# Redesigning a nanobody against an XRE family transcriptional regulator

## The starting design

The starting design is a 124-residue nanobody modelled against an XRE family transcriptional regulator from Pseudomonadota. All structures and binding outcomes here come from computation, and none from experiment.

Target sequence: MRIDARYLKQLRRYRGLSQERLSDGCIDAGHYVSLSSIKRAEAGKCILYRTAGNLARYFNISVESLMGKDD

Starting nanobody: QVQLVESGGGLVQAGDSLRLACAASGIIFIINFMGWFRQAPGKEREYIARIEVRAGRTYYADSVKGRYTISRDNAKNTAYLQMNSLKPEDTANYYCAALLPGIPPTNDPKYYYWGQGTQVTVSS

In silico complex, binder last:
């Protein structure tokens, strides 16, 4: 699936996090997200549904909010 | 960082309708939910409703379910509270509120950013 790459980058940068520190934060919070998955997501590439769900849980937002509106 | 400006309050009679608006400005991409709380004199702030900004889902307190509708105009970054069948018990200061990502969805006032409030007075 694809999420809104620009929105993910905004959320990460607002917290002052590198991609690596975001991955570490997700893992530490119990929501596994690899660094490679974050790099793919911010490059606009597809990621696993489970990975998108774990990002959403880390940010305390819905997966739908991460995807944004398609229309 | 985020500013919320309420409008639409006033004096109305029991049974009337009123529409409140809350315009958001600043770093608006960090807003996960917009919502409304109210506070009557001598009482704590009471959760009313919230809308998930990007997904559009809505949530209501049981006390107002069926009478109030929350909505949002994403182009204007504005949330609305349509209040119908108003009762004297609805008299309160109505506050727009925002919840940011990284905080679990909650009705606890302490986790919200706040507007200035707009007074709604419902006479019998």

Numbering runs sequentially along each chain rather than following an antibody scheme.

All three binding loops reach the target. In CDR1, Ile27 and Ile30 rest against target Tyr14, Phe29 meets Gln10, and Asn32 engages Asn60 and Ile61. In CDR2, Glu52 hydrogen-bonds to target Ser62 and Ser65, Ala55 lies against Glu64, and Arg54 and Arg57 pair with Asp4 and Glu64, respectively. In CDR3, Pro101 contacts target Leu11 and Ile61, Gly102 forms backbone hydrogen bonds with Phe59 and Asn60, and Pro104 sits beside Asn60.

Every replacement is made in the nanobody. Each design is built on and compared with the baseline, the best design up to that point.

## Design 1: p.Arg54Leu

Leucine replaces Arg54 in CDR2. The arginine forms a salt bridge with target Asp4, lies against Tyr7 and Ser65, and hydrogen-bonds to the Ser65 backbone.

The design underperforms the baseline in silico by a wide margin and cannot be placed reliably on the target. Leucine offers neither charge nor a side-chain hydrogen-bond donor, which probably explains the loss.

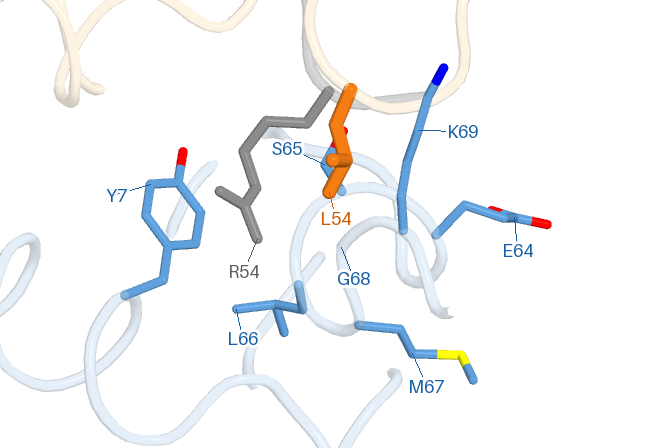
p.Arg54Leu is overlaid on the baseline pose near target Tyr7 and Ser65, with the old side chain gray, the new one orange and target residues blue. Here and below, any dashes link polar atoms that lie close in one sampled model; a bond that most other predictions lack is treated as absent in the text.

## Design 2: p.Arg54Asp

Here aspartate takes the place of the arginine that links target Asp4, Tyr7 and Ser65.

In silico, the result falls far below the baseline, and no dependable binding position emerges. Aspartate is short, and its negative charge would be expected to repel Asp4.

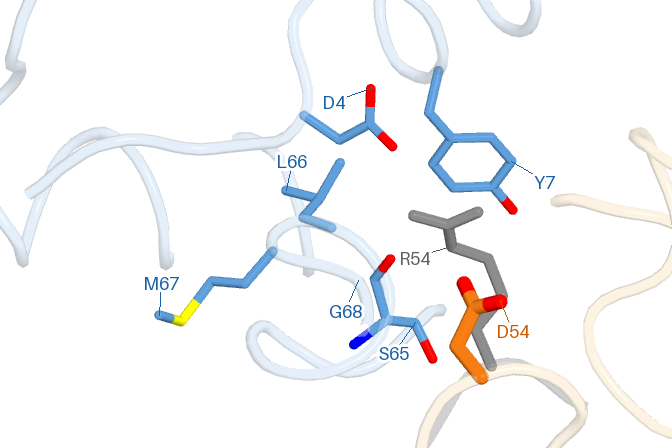
p.Arg54Asp is overlaid on the baseline pose near target Asp4, Tyr7 and Ser65.

## Design 3: p.Phe29Thr

Phe29 in CDR1, whose ring rests against target Gln10, becomes a small, polar threonine.

Computed performance is essentially unchanged, and Phe29 stays. Threonine only grazes target Tyr7 and Gln10, suggesting that the ring contributes little in this baseline.

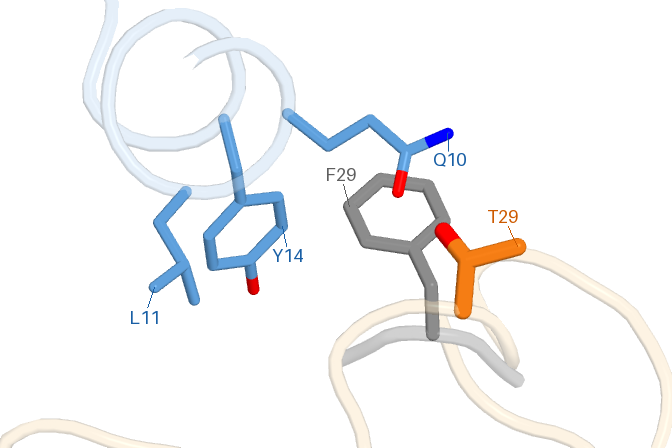
p.Phe29Thr is shown with target Gln10, Leu11 and Tyr14.

## Design 4: p.Pro104Ile

Isoleucine replaces Pro104, a CDR3 residue lying against target Asn60.

This design underperforms in silico. Ile104 makes only marginal contact with Asn60, although the neighboring nanobody Ile103 gains a backbone hydrogen bond to it. Proline restricts backbone motion, so its removal may loosen a useful loop shape.

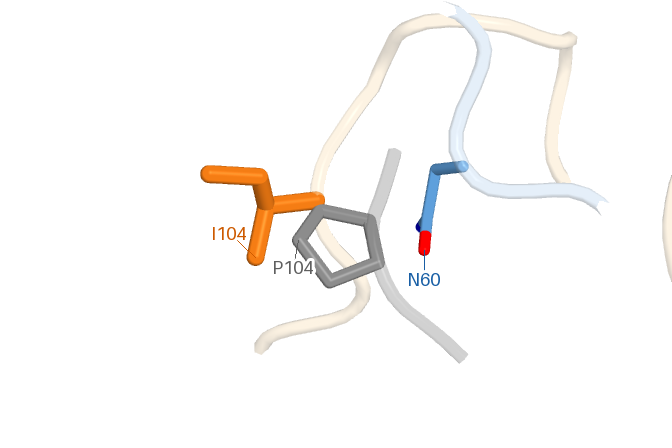
p.Pro104Ile is shown beside target Asn60.

## Design 5: p.Arg57Leu

Arg57 in CDR2 hydrogen-bonds to target Ser62 and forms a salt bridge with Glu64. It is changed to leucine.

The baseline outperforms this design in silico, and the modelled placement becomes uncertain. A purely hydrocarbon side chain is probably a poor match for this polar patch.

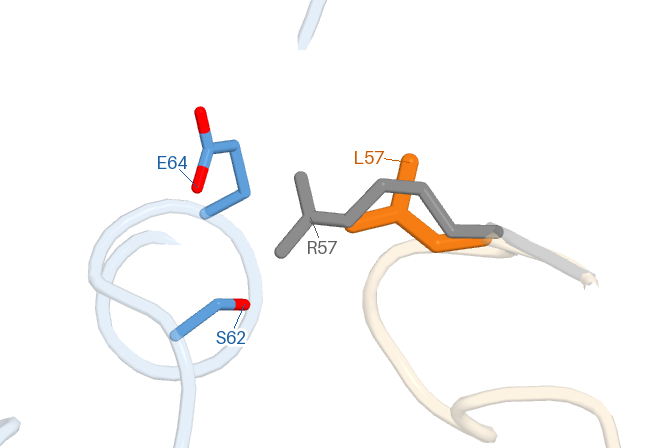
p.Arg57Leu is shown with target Ser62 and Glu64.

## Design 6: p.Pro105Asp

Aspartate replaces Pro105, which sits in CDR3 and just brushes target Asn60.

In silico, the design underperforms. Asp105 finds no lasting partner, and nanobody Pro104 loses its contact with Asn60. The effect seems indirect, perhaps a shift in the loop caused by the new side chain.

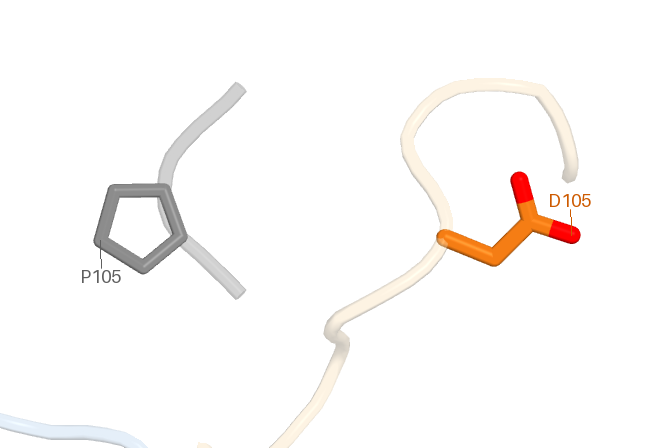
p.Pro105Asp is shown with the old nanobody overlaid on the new pose and no target residue close enough to draw.

## Design 7: p.Arg54Tyr

Tyrosine replaces Arg54, the partner of target Asp4, Tyr7 and Ser65.

Heavy underperformance follows in silico, with no trustworthy arrangement of the complex. A large ring and a hydroxyl apparently cannot stand in for a flexible side chain with a charged tip.

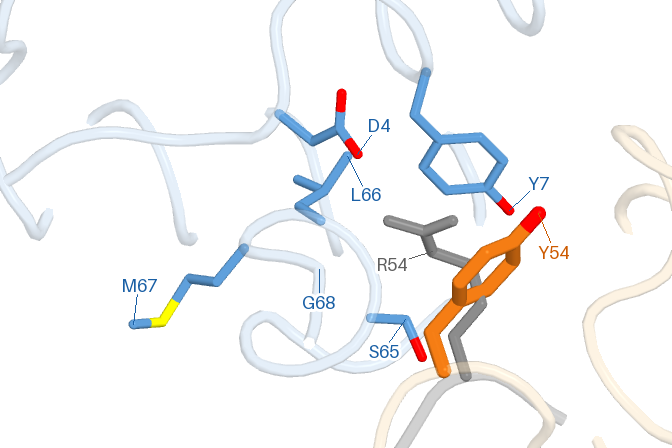
p.Arg54Tyr is overlaid with target Asp4, Tyr7 and Ser65 nearby.

## Design 8: p.Arg54Lys + p.Gly102Leu

Lysine replaces Arg54 beside target Asp4, Tyr7 and Ser65. In CDR3, leucine replaces Gly102, whose backbone hydrogen-bonds to target Phe59 and Asn60.

Together they underperform in silico. Lys54 keeps the salt bridge and the packing but lacks the hydrogen bond to the Ser65 backbone. Leu102 preserves the backbone bonds and adds contact with target Arg15, Tyr58 and Phe59. Elsewhere, nanobody Glu52 loses its bond to Ser65, and Pro104 its contact with Asn60. Weaker bonding around Ser65 is a plausible cause, but the two replacements cannot be judged separately.

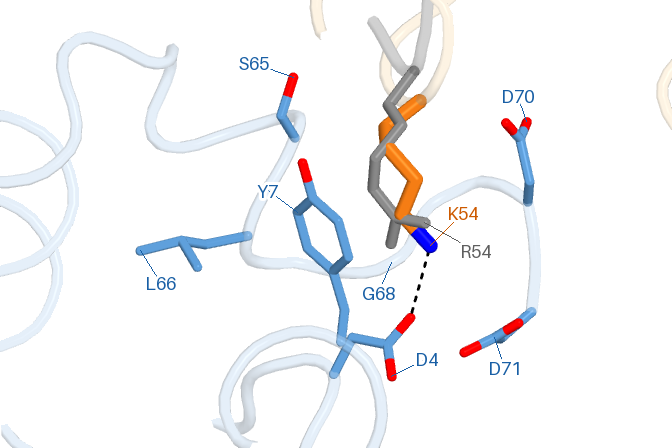
p.Arg54Lys is shown with target Asp4, Tyr7 and Ser65.

## Design 9: p.Asn32Asp

Asn32 in CDR1 hydrogen-bonds to the backbone of target Asn60 and lies against Ile61. Its replacement, aspartate, has nearly the same shape.

The design underperforms the baseline in silico. Contact with Ile61 survives, but the hydrogen bond disappears, as does the contact between nanobody Pro104 and Asn60. The asparagine amide probably donates to a backbone carbonyl, which a charged carboxylate cannot do.

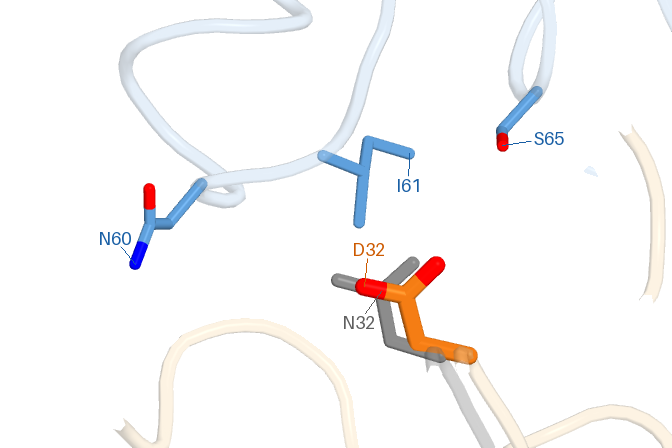
p.Asn32Asp is shown with target Asn60, Ile61 and Ser65.

## Design 10: p.Gly56Arg + p.Gly102Asp

Gly56 in CDR2, which has no persistent target contact, becomes arginine. Gly102, bonded through its backbone to target Phe59 and Asn60, becomes aspartate.

The pair outperforms in silico and becomes the baseline. Arg56 reaches target Lys69, while Asp102 keeps the backbone bond to Phe59 and rests against Asn60. The added side chains may extend the interface, and the negative charge may suit nearby target Arg15. Either replacement, or both, could account for the gain.

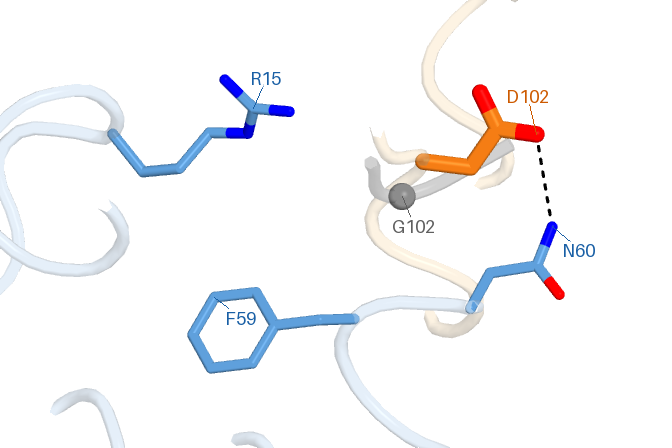
p.Gly102Asp is shown with target Arg15, Phe59 and Asn60.

## Design 11: p.Pro101Ala

In this baseline, Pro101 of CDR3 contacts target Ile61 and forms a backbone hydrogen bond with Arg15. Alanine replaces it.

In silico, the design outperforms the baseline, so Ala101 is carried forward. It only lightly touches target Leu11, Phe59 and Ile61, while nanobody Phe29 gains contact with Leu11. The contacts do not clearly explain the gain, though a smaller, less constrained residue may let the loops settle better.

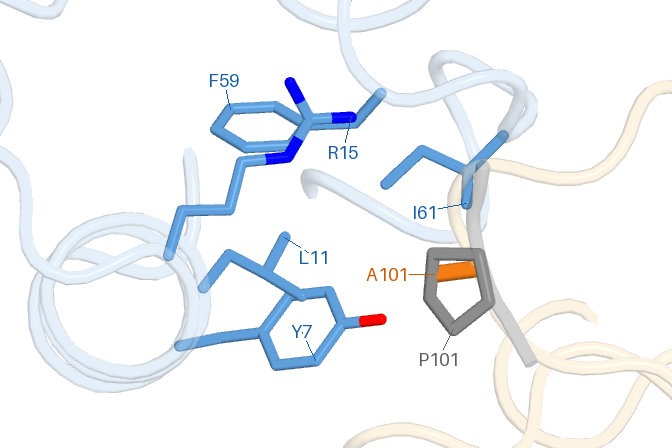
p.Pro101Ala is shown with target Leu11, Arg15, Phe59 and Ile61.

## Design 12: p.Arg57Asn

Asparagine replaces Arg57, which still forms a salt bridge with target Glu64.

The design runs about level with the baseline in silico and is not adopted. Asn57 has no sustained target contact, but target Asp71 gains a salt bridge from nanobody Arg56 and a hydrogen bond from Asn74. These may offset the lost pairing with Glu64.

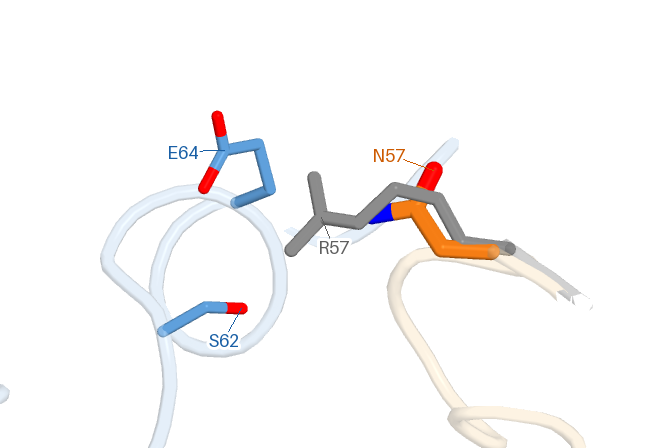
p.Arg57Asn is shown with target Ser62 and Glu64.

## Design 13: p.Asp102Tyr

In the current baseline, Asp102 forms a salt bridge with target Arg15 as well as backbone hydrogen bonds with Phe59 and Asn60. It becomes tyrosine.

This replacement outperforms in silico and sets the new baseline. Tyr102 keeps the backbone bonds, nestles among target Leu11, Tyr14, Arg15, Tyr58 and Phe59, and hydrogen-bonds to the Leu11 backbone. Filling this largely nonpolar site with a ring, while giving the hydroxyl a partner, appears to outweigh losing both the salt bridge and the contact of nanobody Phe29 with Leu11.

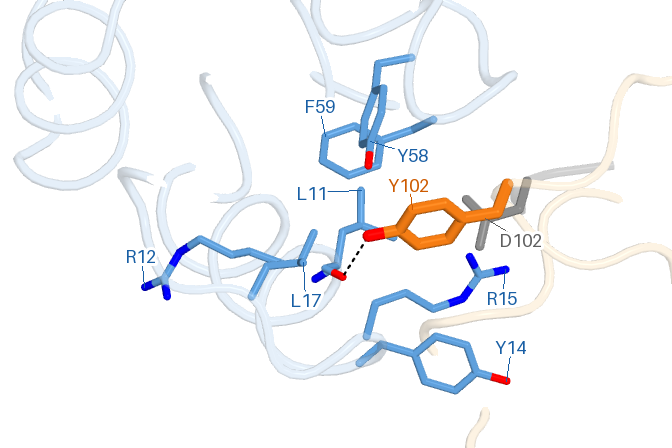
p.Asp102Tyr is shown among target Leu11, Tyr14, Arg15, Tyr58 and Phe59.

## Design 14: p.Arg57His + p.Pro105Ser

Histidine replaces Arg57, the salt-bridge partner of target Glu64, and serine replaces Pro105, which skims target Asn60.

The two designs are comparable in silico, so the baseline stands. His57 lies against Glu64 without a salt bridge, and Ser105 makes no regular target contact. Barring opposing effects that cancel, both positions seem to tolerate these polar residues in this background.

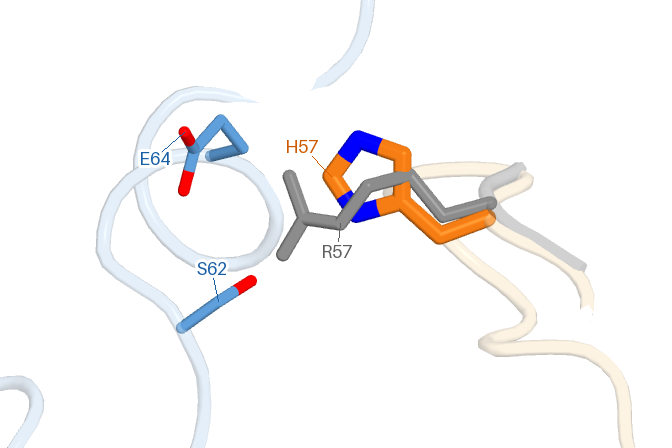
p.Arg57His is shown with target Ser62 and Glu64.

## Design 15: p.Asn32Gln + p.Ala101Leu

Both replacements enlarge a side chain near target Ile61. Asn32 lies against it and bonds to the Asn60 backbone, while Ala101 grazes it along with Leu11 and Phe59.

The combination underperforms severely in silico. Gln32 keeps the hydrogen bond but loses Ile61, and Leu101 makes only glancing contacts with target Tyr7, Leu11, Phe59 and Ile61. Nanobody Tyr102 loses its bond to Leu11 and its packing with Leu11 and Tyr14. Extra bulk may unseat the tyrosine, although neither replacement can be singled out.

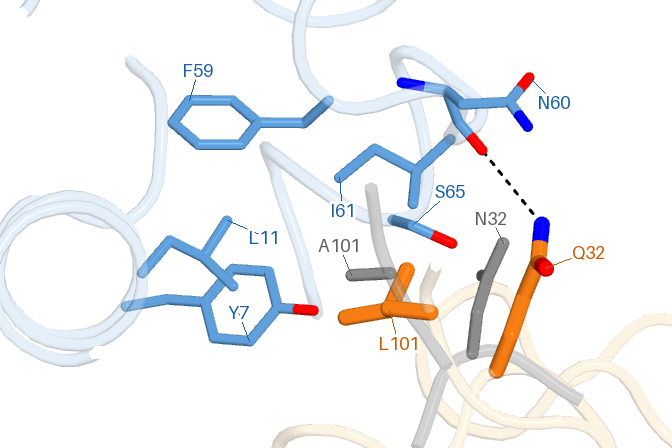
p.Asn32Gln + p.Ala101Leu is shown with target Leu11, Phe59, Asn60 and Ile61.

## Design 16: p.Arg54Phe

Phenylalanine replaces Arg54, which retains its interactions with target Asp4, Tyr7 and Ser65.

The baseline far outperforms this design in silico, and no convincing pose is found. Even with Tyr102 present, an uncharged ring seems unable to make up for arginine's salt bridge and hydrogen bond.

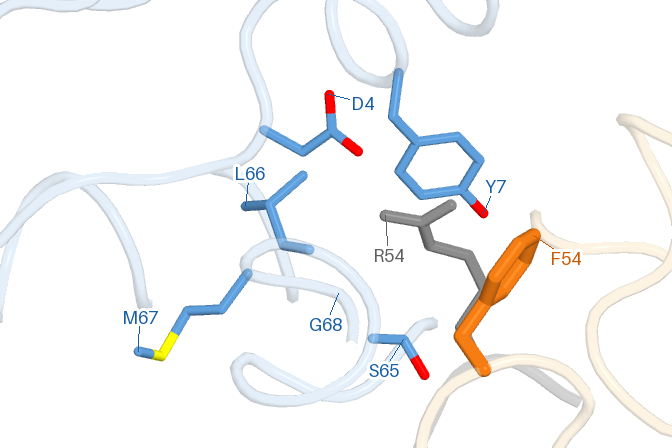
p.Arg54Phe is overlaid on the baseline pose near target Asp4, Tyr7 and Ser65.

## Design 17: p.Arg54Thr + p.Tyr102Trp

Threonine replaces Arg54 at target Asp4, Tyr7 and Ser65. Tryptophan replaces Tyr102, which fills the site between target Leu11, Tyr14, Arg15, Tyr58 and Phe59.

In silico, the design underperforms by a large margin, and its position on the target is unresolved. Given the other results at position 54, losing the positive charge could suffice, so little can be concluded about tryptophan.

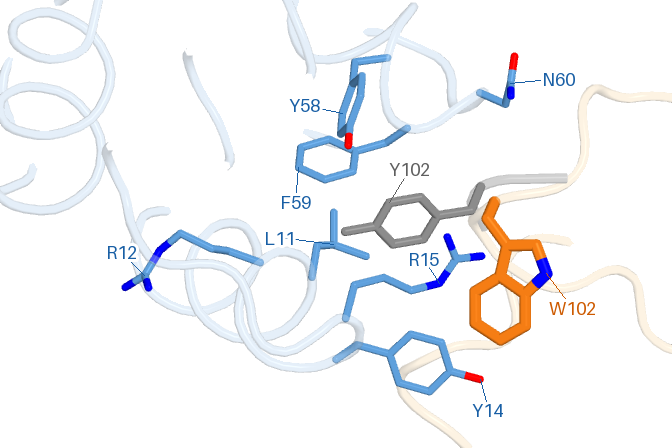
p.Tyr102Trp is overlaid on the baseline pose among target Leu11, Tyr14, Arg15, Tyr58 and Phe59.

## The final design

Design 13 is the best overall, carrying p.Gly56Arg + p.Pro101Ala + p.Tyr102 in place of Gly102. It far outperforms the starting design in silico, and its interface is predicted with confidence.

Final nanobody: QVQLVESGGGLVQAGDSLRLACAASGIIFIINFMGWFRQAPGKEREYIARIEVRARRTYYADSVKGRYTISRDNAKNTAYLQMNSLKPEDTANYYCAALLAYIPPTNDPKYYYWGQGTQVTVSS

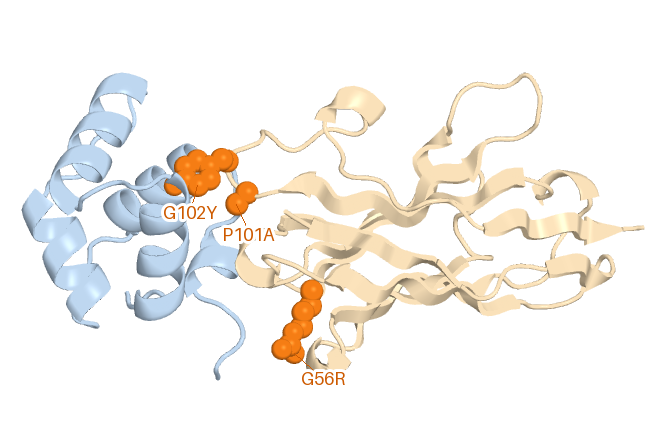
The final complex shows the target in pale blue, the nanobody in pale orange and side chains that differ from the start as orange spheres.

## What this target wants from a binder

The predictions favor arginine at nanobody position 54, where it pairs with target Asp4, lies against Tyr7 and bonds to the Ser65 backbone, while Glu52 engages Ser62 and Ser65. Every design with a neutral or acidic residue at 54 fares far worse. Lysine keeps the salt bridge, but its only design also underperforms.

They also favor tyrosine at 102, with its ring among target Leu11, Tyr14, Arg15, Tyr58 and Phe59, its hydroxyl able to reach the Leu11 backbone, and its own backbone bonded to Phe59 and Asn60. Nearby, the preferred residues are a small alanine at 101, asparagine at 32 for the Asn60 backbone, and proline at 104. Nanobody Gln1, Ile27, Phe29 and Ile30 complete the modelled interface around target Tyr14.

There is more latitude at 29, which accepts threonine, and at 57, where asparagine or histidine is tolerated in designs containing Arg56. Arg56 itself has no demonstrated benefit of its own. Besides replacing Arg54, the changes the predictions discourage are aspartate at 32 or 105, leucine at 57, isoleucine at 104, and enlarging 32 and 101 together.